The target is a Dabb family protein from Betaproteobacteria; the family is named for its dimeric alpha-beta barrel fold. The chain shown may be a single domain of a longer protein.

Target sequence: MAIKHIVLVKFNGEASEGKIAELSKAFAELQFKIKGITAFEAGVNESPEGLNRGLTHAFVMSFVDGAARDAYLPHEQHQAFVSNLKPYLDDVLVVDYSL

The binder is a nanobody, a single antibody domain that reaches its target mainly through three loops, CDR1, CDR2 and CDR3.

Starting nanobody: QVQLQESGGGLVQAGGSLTLSCAVSGLDFSLYDMGWFRQAPGKEREFVAAISWNGRSTYYTDSVKGRFTISRDNAKNTVFLQMNSLKPEDTAVYYCAADNGDFGRPRYYPESIDYWGQGTQVTVSS

Computed backbone of the complex, before any changes:
């Protein structure tokens, strides 16, 4: 069963627009470094309802199956990316579901 | 060198309380998710609690929910486990754990823990 992996974040005051663009690109590039990733998309919240709970950026990564997502999470390239991302985050919410 | 130094263990009567502390040095503490694991005699080491690098998210194994509280003080490089309403089943060696590679992932992938403490014994008598 394919997996959607949704990551919502709020960047903190240390994150310039240039840094956010750099981190977003690095997140997207994981699909070329780690097997089993089938798609990636990202965006800035534009919902007018104000129900985003302060989370401003969304990243959606698709996996071929649950095994691919499970291999991705401890993968050294993913862990290196997370280590670079964490200093710039105020908050994060993650949701996974099967298709 | 990275050091995780647990303290606060000991002998306590059932229904009592203990606070475990883990002082961390040799790493940038504010970048690490922290957790507590425990190991009873003859059993595998099991997850107890975790707290995210920035303190906003906490996670607990079901048997300790409502009784244990994990917290951290990033200014003092210390993580705490407040243990209330202790039961004999809580008797174990408690280990502090640090992981930089995930948002609270230690509860799912303990084999990827970057650093472990030496452990502190907690014994709960009836």

Both chains are numbered sequentially from their first residue, not by an antibody scheme. The site on the target combined helical residues (Leu73, Gln79, Val82, Ser83, Leu85, Lys86, Pro87), strand residues (Asp90, Asp91, Val92) and two loop residues, Pro74 and Leu89. It was therefore a mixed surface: oily side chains, one basic lysine and a pair of acidic aspartates.

In the starting complex, the nanobody's CDR1 placed Leu31 against the target's Pro87 and Asp33 in a salt bridge with Lys86. In CDR2, Trp53 covered Lys86, Leu89 and Val92, Asn54 hydrogen-bonded to the backbone of Asp90, and Arg56 paired with Asp91. In CDR3, Phe103 lay among Val82, Lys86, Leu89 and Val92, Asn100 and Asp102 bonded to the helix, and Arg105 and Tyr109 lay near Leu73. The structures and the effects on binding described here are all computed estimates, plausible but not measured.

The first mutant carried one substitution in CDR3, aspartate 102 to asparagine. The aspartate's backbone had hydrogen-bonded to the target's Lys86. The mutant was expected to enhance affinity, and it became the parent. Asparagine kept the backbone bond, while the nanobody's Arg105 lost its packing on Leu73; these contacts do not explain the gain.

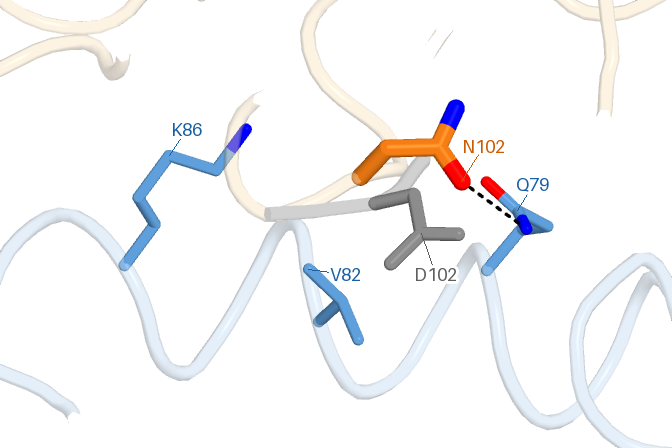
Aspartate 102 to asparagine, with the old side chain gray, the new one orange and the target's Gln79, Val82 and Lys86 blue. The close-ups each come from a single predicted structure, whose polar contacts are dashed; the description keeps to bonds found in a majority of the models.

The next mutant combined leucine 31 to proline in CDR1, asparagine 54 to serine in CDR2 and tyrosine 109 to leucine in CDR3. In the parent, Leu31 touched the target's Pro87, Asn54 bonded to the backbone of Asp90, and Tyr109 packed on Leu73 and Pro74. Together the changes were predicted to be severely damaging, and the parent stayed. The new side chains could not be placed reliably. Serine is shorter than asparagine and may not reach Asp90, though the trial cannot separate the three effects.

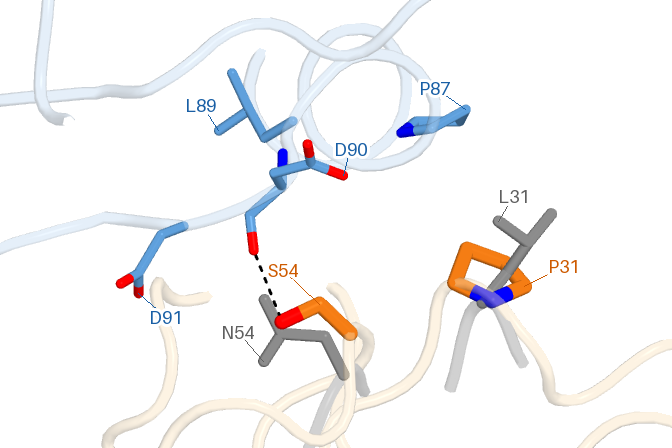
Leucine 31 to proline and asparagine 54 to serine, near the target's Pro87, Leu89, Asp90 and Asp91.

Another CDR3 mutant returned asparagine 102 to aspartate and added proline 106 to glycine and serine 112 to aspartate. Asn102 held Lys86 through its backbone, Pro106 made no steady contact, and Ser112 only grazed Gln79. This mutant underperformed its parent in silico and was set aside. Asp102 gained a hydrogen bond to the target's Gln79, and Phe103 reached Leu85, but the Asp33 salt bridge, the Asn100 backbone bond and the Tyr109 packing all disappeared. Those losses probably outweighed the gains.

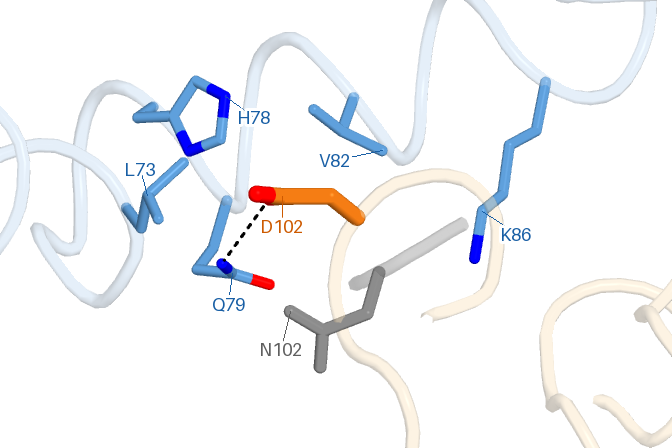
Asparagine 102 to aspartate, with the target's Leu73, His78, Gln79, Val82 and Lys86.

Three more CDR3 substitutions followed together: asparagine 102 to leucine, proline 106 to methionine and isoleucine 113 to valine. Only Asn102 had a steady target contact, its backbone bond to Lys86. The combination was expected to reduce affinity, so the parent was kept. Its modelled pose was too uncertain to read contacts from. An oily leucine may suit the polar surroundings of Gln79 and Lys86 poorly.

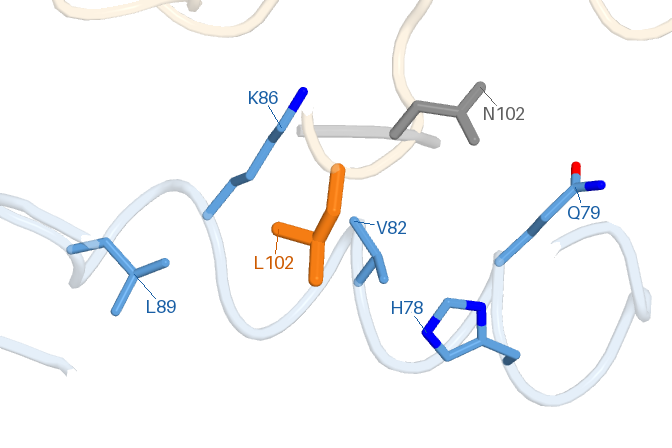
Asparagine 102 to leucine, near the target's His78, Gln79, Val82, Lys86 and Leu89.

A further mutant joined leucine 31 to phenylalanine in CDR1 with glycine 101 to glutamate and phenylalanine 103 to tyrosine in CDR3. Leu31 packed on the target's Pro87, Gly101 lay lightly against the helix, and Phe103 filled the oily area around Val82, Lys86, Leu89 and Val92. The set was predicted to be strongly harmful and was dropped, with no dependable placement for the new residues. Tyrosine's added hydroxyl may be unwelcome in such oily surroundings, but the other two changes could share the blame.

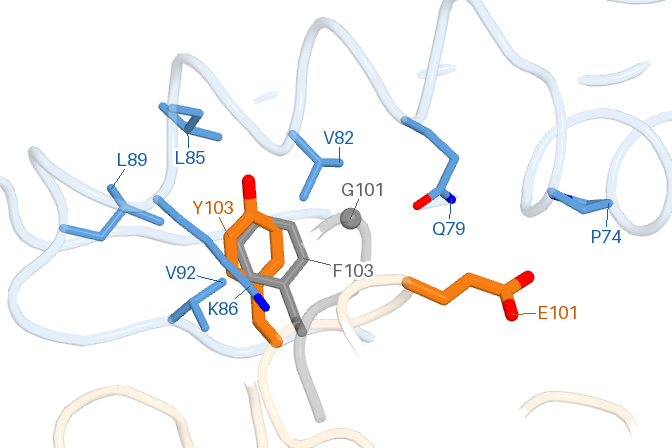
Phenylalanine 103 to tyrosine and glycine 101 to glutamate, among the target's Pro74, Gln79, Val82, Leu85, Lys86, Leu89 and Val92.

One substitution was then tested alone: asparagine 100 to glutamine in CDR3. The asparagine's backbone bonded to the target's Lys86. The mutant was predicted to be damaging, and the parent was retained. The two side chains share the same chemistry, so glutamine's extra length is the likelier problem, although its position was not predicted with confidence.

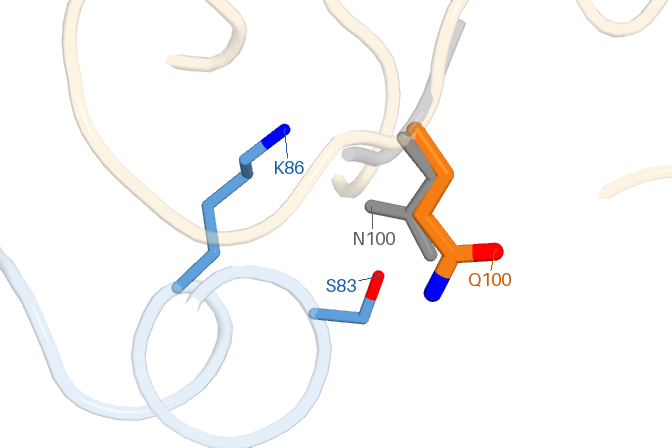
Asparagine 100 to glutamine, laid onto the parent's pose beside the target's Ser83 and Lys86.

The next mutant made three substitutions: aspartate 33 to glutamate in CDR1, and asparagine 100 to glycine and glycine 101 to arginine in CDR3. Asp33 formed a salt bridge with the target's Lys86, Asn100 gave it a backbone bond, and Gly101 made only light contact. This mutant outperformed its parent in silico and replaced it. Glu33 kept the salt bridge, Gly100 gave up the backbone bond, and Arg101 hydrogen-bonded to and packed on Gln79. Elsewhere, Arg56 also paired with Asp90, and Phe103 reached Leu85. Arginine's long polar side chain plausibly helped, though its share cannot be isolated.

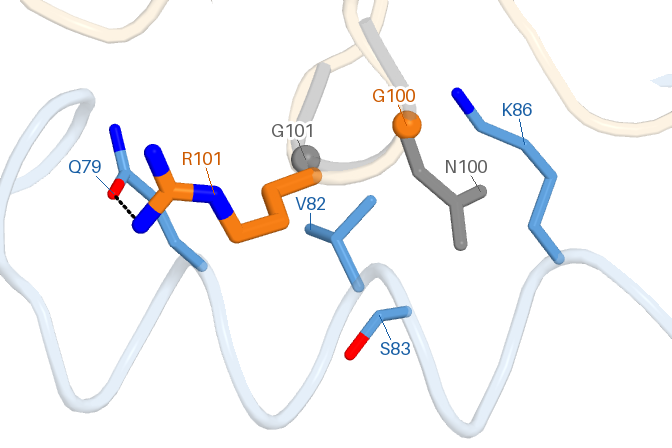
Glycine 101 to arginine and asparagine 100 to glycine, with the target's Gln79, Val82, Ser83 and Lys86.

On this new parent, another CDR3 mutant combined arginine 105 to tyrosine, proline 106 to methionine and serine 112 to tyrosine. Neither Arg105 nor Pro106 held a steady contact, and Ser112 just brushed the target's Gln79. The mutant was predicted to be harmful and was not carried forward. Tyr105 packed on Leu73 and Tyr112 on Pro74, while Met106 touched nothing steadily. The Glu33 salt bridge and Asn102's bond to Gln79 vanished, a polar cost that the new packing may not have repaid.

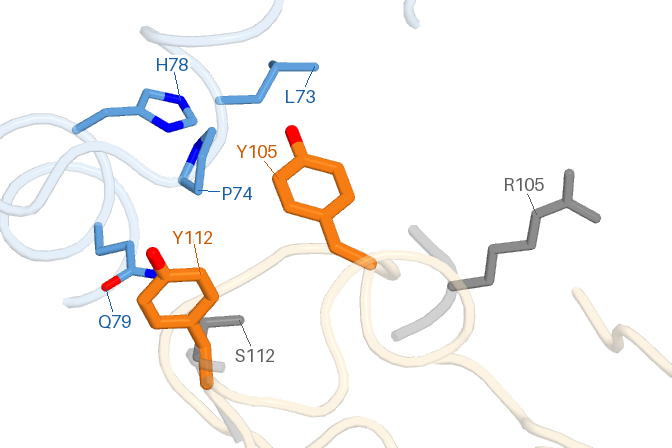
Arginine 105 to tyrosine and serine 112 to tyrosine, near the target's Leu73, Pro74, His78 and Gln79.

A related mutant also had proline 106 to methionine and serine 112 to tyrosine, but left Arg105 alone and changed arginine 107 to isoleucine. Like Pro106, Arg107 had no steady target contact. This version was predicted to be advantageous and became the parent. Met106 packed on the target's Leu73 and Pro74, and Tyr112 on Pro74, while Tyr109 lost Leu73 and Ile107 touched nothing. Methionine's oily side chain suits that patch, which may explain part of the gain.

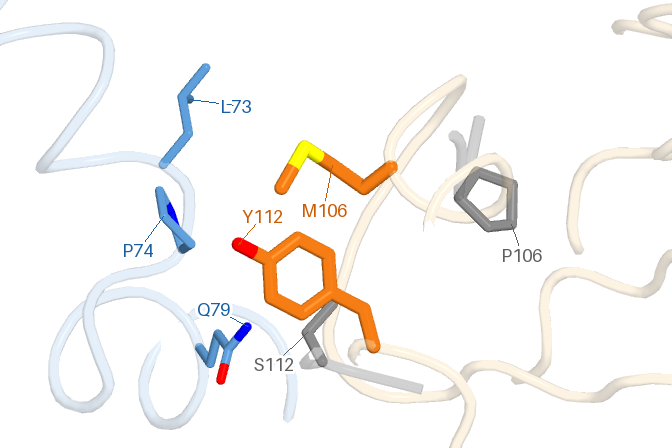
Proline 106 to methionine and serine 112 to tyrosine, with the target's Leu73, Pro74 and Gln79.

The following mutant altered all three loops: leucine 31 to valine, arginine 56 to lysine and glycine 100 to leucine. Leu31 packed on the target's Pro87, Arg56 paired with Asp90 and Asp91, and Gly100 lay lightly against Ser83 and Lys86. A large loss of affinity was expected, and the parent stood. The new contacts could not be resolved. Leucine's bulk at position 100 may be hard to fit, as glutamine's may have been.

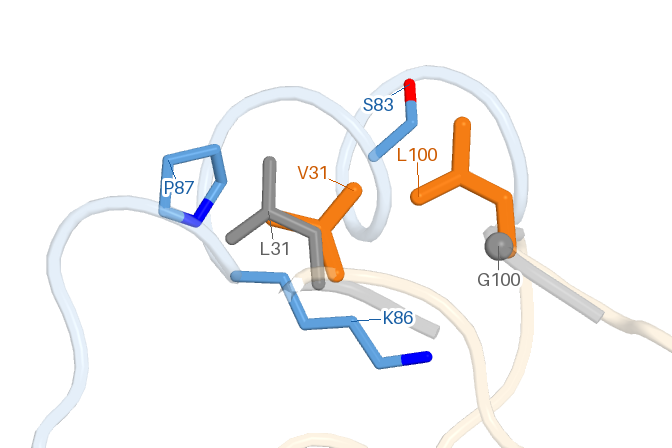
Leucine 31 to valine and glycine 100 to leucine, near the target's Ser83, Lys86 and Pro87.

Next came leucine 31 to phenylalanine, asparagine 102 to arginine and phenylalanine 103 to leucine. Leu31 covered the target's Pro87, Asn102 bonded to Gln79 and, through its backbone, to Lys86, and Phe103 held the oily area. The mutant fell far below its parent in silico and was rejected, without a trustworthy pose. A positive arginine near Lys86 may be repelled, but the losses cannot be divided among the three.

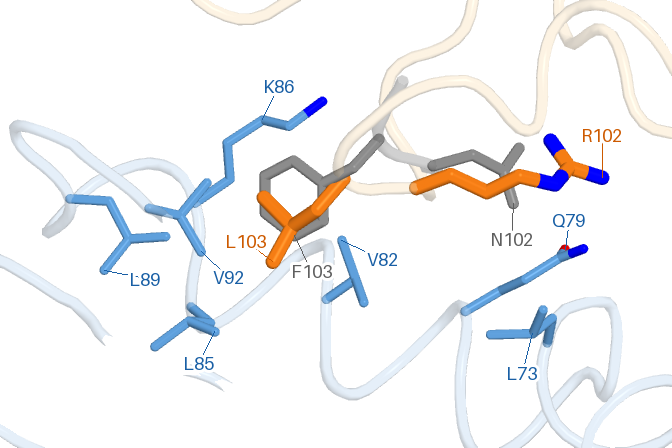
Phenylalanine 103 to leucine and asparagine 102 to arginine, among the target's Leu73, Gln79, Val82, Leu85, Lys86, Leu89 and Val92.

Arginine 105 to tyrosine was then tried alone; the arginine had no steady target contact. It was expected to reduce affinity and was not adopted. Tyr105 packed on the target's Leu73 and His78, but Met106 lost both Leu73 and Pro74, and the Glu33 salt bridge disappeared. The tyrosine may have competed with Met106 for the same oily surface.

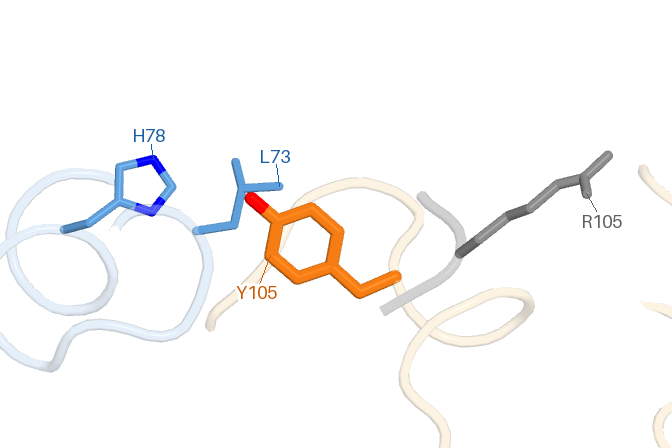
Arginine 105 to tyrosine, beside the target's Leu73 and His78.

Another CDR3 mutant carried arginine 101 to tyrosine, phenylalanine 103 to valine and methionine 106 to tyrosine. These positions contacted, in turn, the target's Gln79, the oily area around Val82 and Leu89, and the Leu73–Pro74 patch. The trio was predicted to be highly damaging, and the parent remained. No new contact was assigned with confidence. Valine is much smaller than phenylalanine and would probably fill the oily area less well.

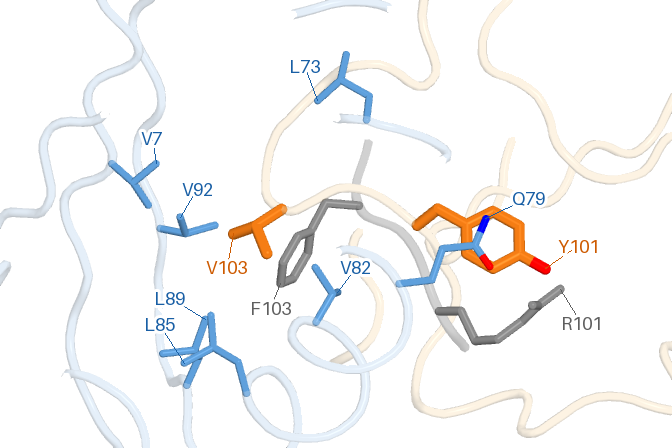
Phenylalanine 103 to valine and arginine 101 to tyrosine, near the target's Val7, Leu73, Gln79, Val82, Leu85, Leu89 and Val92.

The next combination was arginine 56 to proline in CDR2 with glycine 100 to alanine and phenylalanine 103 to tyrosine in CDR3. Arg56 paired with the target's Asp90 and Asp91, Gly100 made light contact, and Phe103 packed as before. A severe drop in affinity was predicted, so nothing was carried over. The pose was again unclear, but proline has no charge with which to answer the two aspartates.

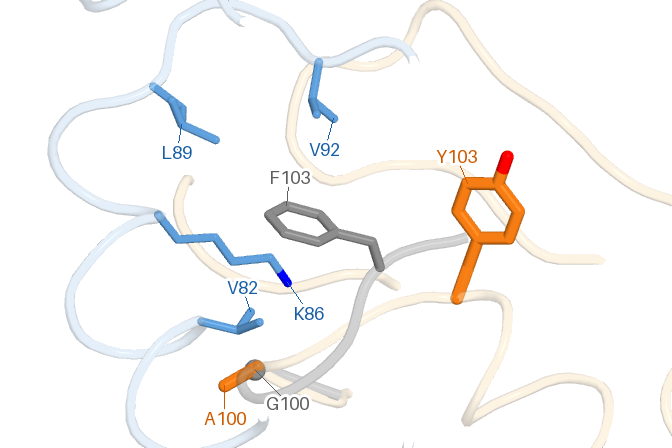
Phenylalanine 103 to tyrosine and glycine 100 to alanine, laid onto the parent's pose near the target's Val82, Lys86, Leu89 and Val92.

Asparagine 54 to aspartate, asparagine 102 to proline and tyrosine 112 to serine were tested together. Asn54 bonded to the target's Asp91 and the backbone of Asp90, Asn102 to Gln79 and Lys86, and Tyr112 packed on Pro74. The mutant was predicted to be strongly harmful, leaving the parent in place. No firm contacts emerged; a negative Asp54 may be repelled by the target's own aspartates.

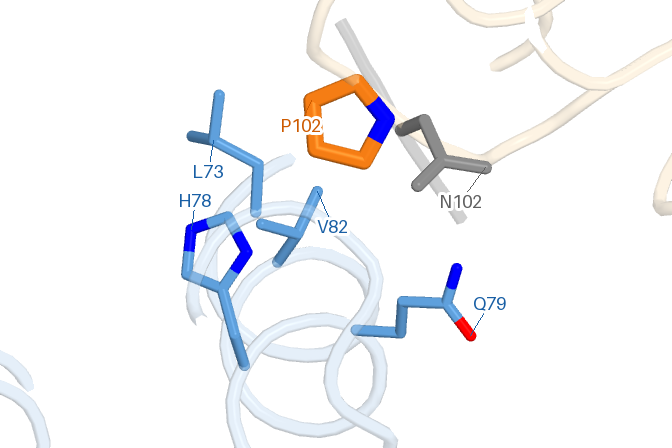
Asparagine 102 to proline, laid onto the parent's pose near the target's Leu73, His78, Gln79 and Val82.

A mutant with phenylalanine 103 to valine, methionine 106 to threonine and tyrosine 112 to phenylalanine came next. Phe103 and Met106 held their oily contacts, and Tyr112 packed on the target's Pro74. It greatly underperformed its parent in silico and was discarded. Val103 kept only Lys86, Thr106 touched nothing steadily, and Phe112 stayed on Pro74. The lost oily packing is a likely cause.

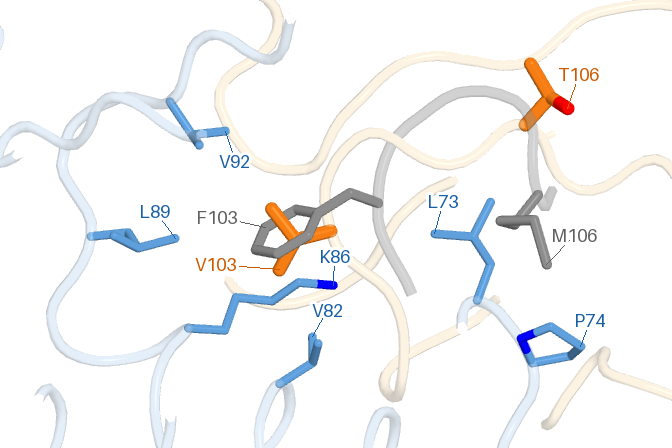
Phenylalanine 103 to valine and methionine 106 to threonine, with the target's Leu73, Pro74, Val82, Lys86, Leu89 and Val92.

Another CDR3 mutant combined arginine 105 to tyrosine, tyrosine 108 to arginine and isoleucine 113 to valine. None of the three original residues had a steady target contact. The mutant was expected to enhance affinity greatly and became the parent. The new residues also lacked steady contacts, while Asn102 lost its packing on Gln79 and Met106 its packing on Pro74. The contacts therefore do not explain the improvement.

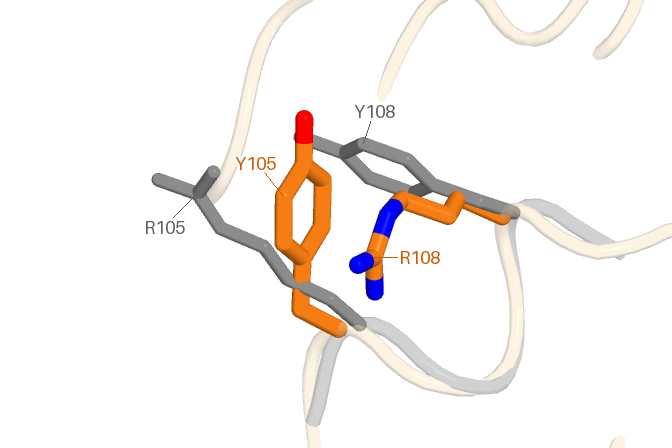
Arginine 105 to tyrosine and tyrosine 108 to arginine, with no target residue close enough to be drawn.

That mutant was the best design overall, predicted to be far stronger than the starting nanobody, with a confidently modelled interface.

Final nanobody: QVQLQESGGGLVQAGGSLTLSCAVSGLDFSLYEMGWFRQAPGKEREFVAAISWNGRSTYYTDSVKGRFTISRDNAKNTVFLQMNSLKPEDTAVYYCAADGRNFGYMIRYPEYVDYWGQGTQVTVSS

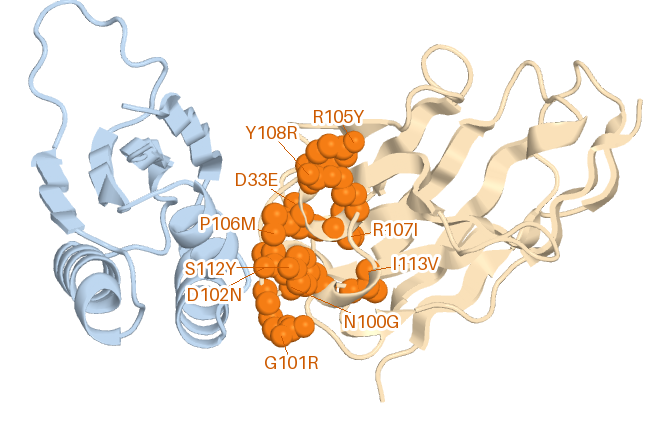
The whole final complex, target pale blue and nanobody pale orange, with side chains that differ from the start shown as orange spheres.

For this target, the predictions favor a binder that matches both the oily and the charged parts of the site. At position 103 they favor phenylalanine, set among the target's Val82, Leu85, Lys86, Leu89 and Val92; tyrosine, leucine and valine all appeared in badly ranked mutants, though never alone. Trp53 supports the same area and was never varied. Leu31, against Lys86 and Pro87, is also best kept, with the same caution about combined changes.

The charged contacts call for an acid at position 33 facing Lys86, and arginine at 56 facing Asp90 and Asp91. Asparagine at 54 suits those aspartates; serine and aspartate did poorly in company. At 102, asparagine is favored over aspartate, the one comparison made in isolation. A small residue seems preferable at 100, where glutamine alone was harmful, while arginine at 101 can engage Gln79.

Near Leu73 and Pro74, methionine at 106 and tyrosine at 112 are favored, but their benefit depended on the surrounding loop. Tyrosine at 105 shows why: alone it was harmful, yet it belonged to the final, strongly favored combination. The predictions thus advise against shrinking or adding polarity to Phe103, weakening the charge pairs, or judging a CDR3 substitution apart from its neighbors.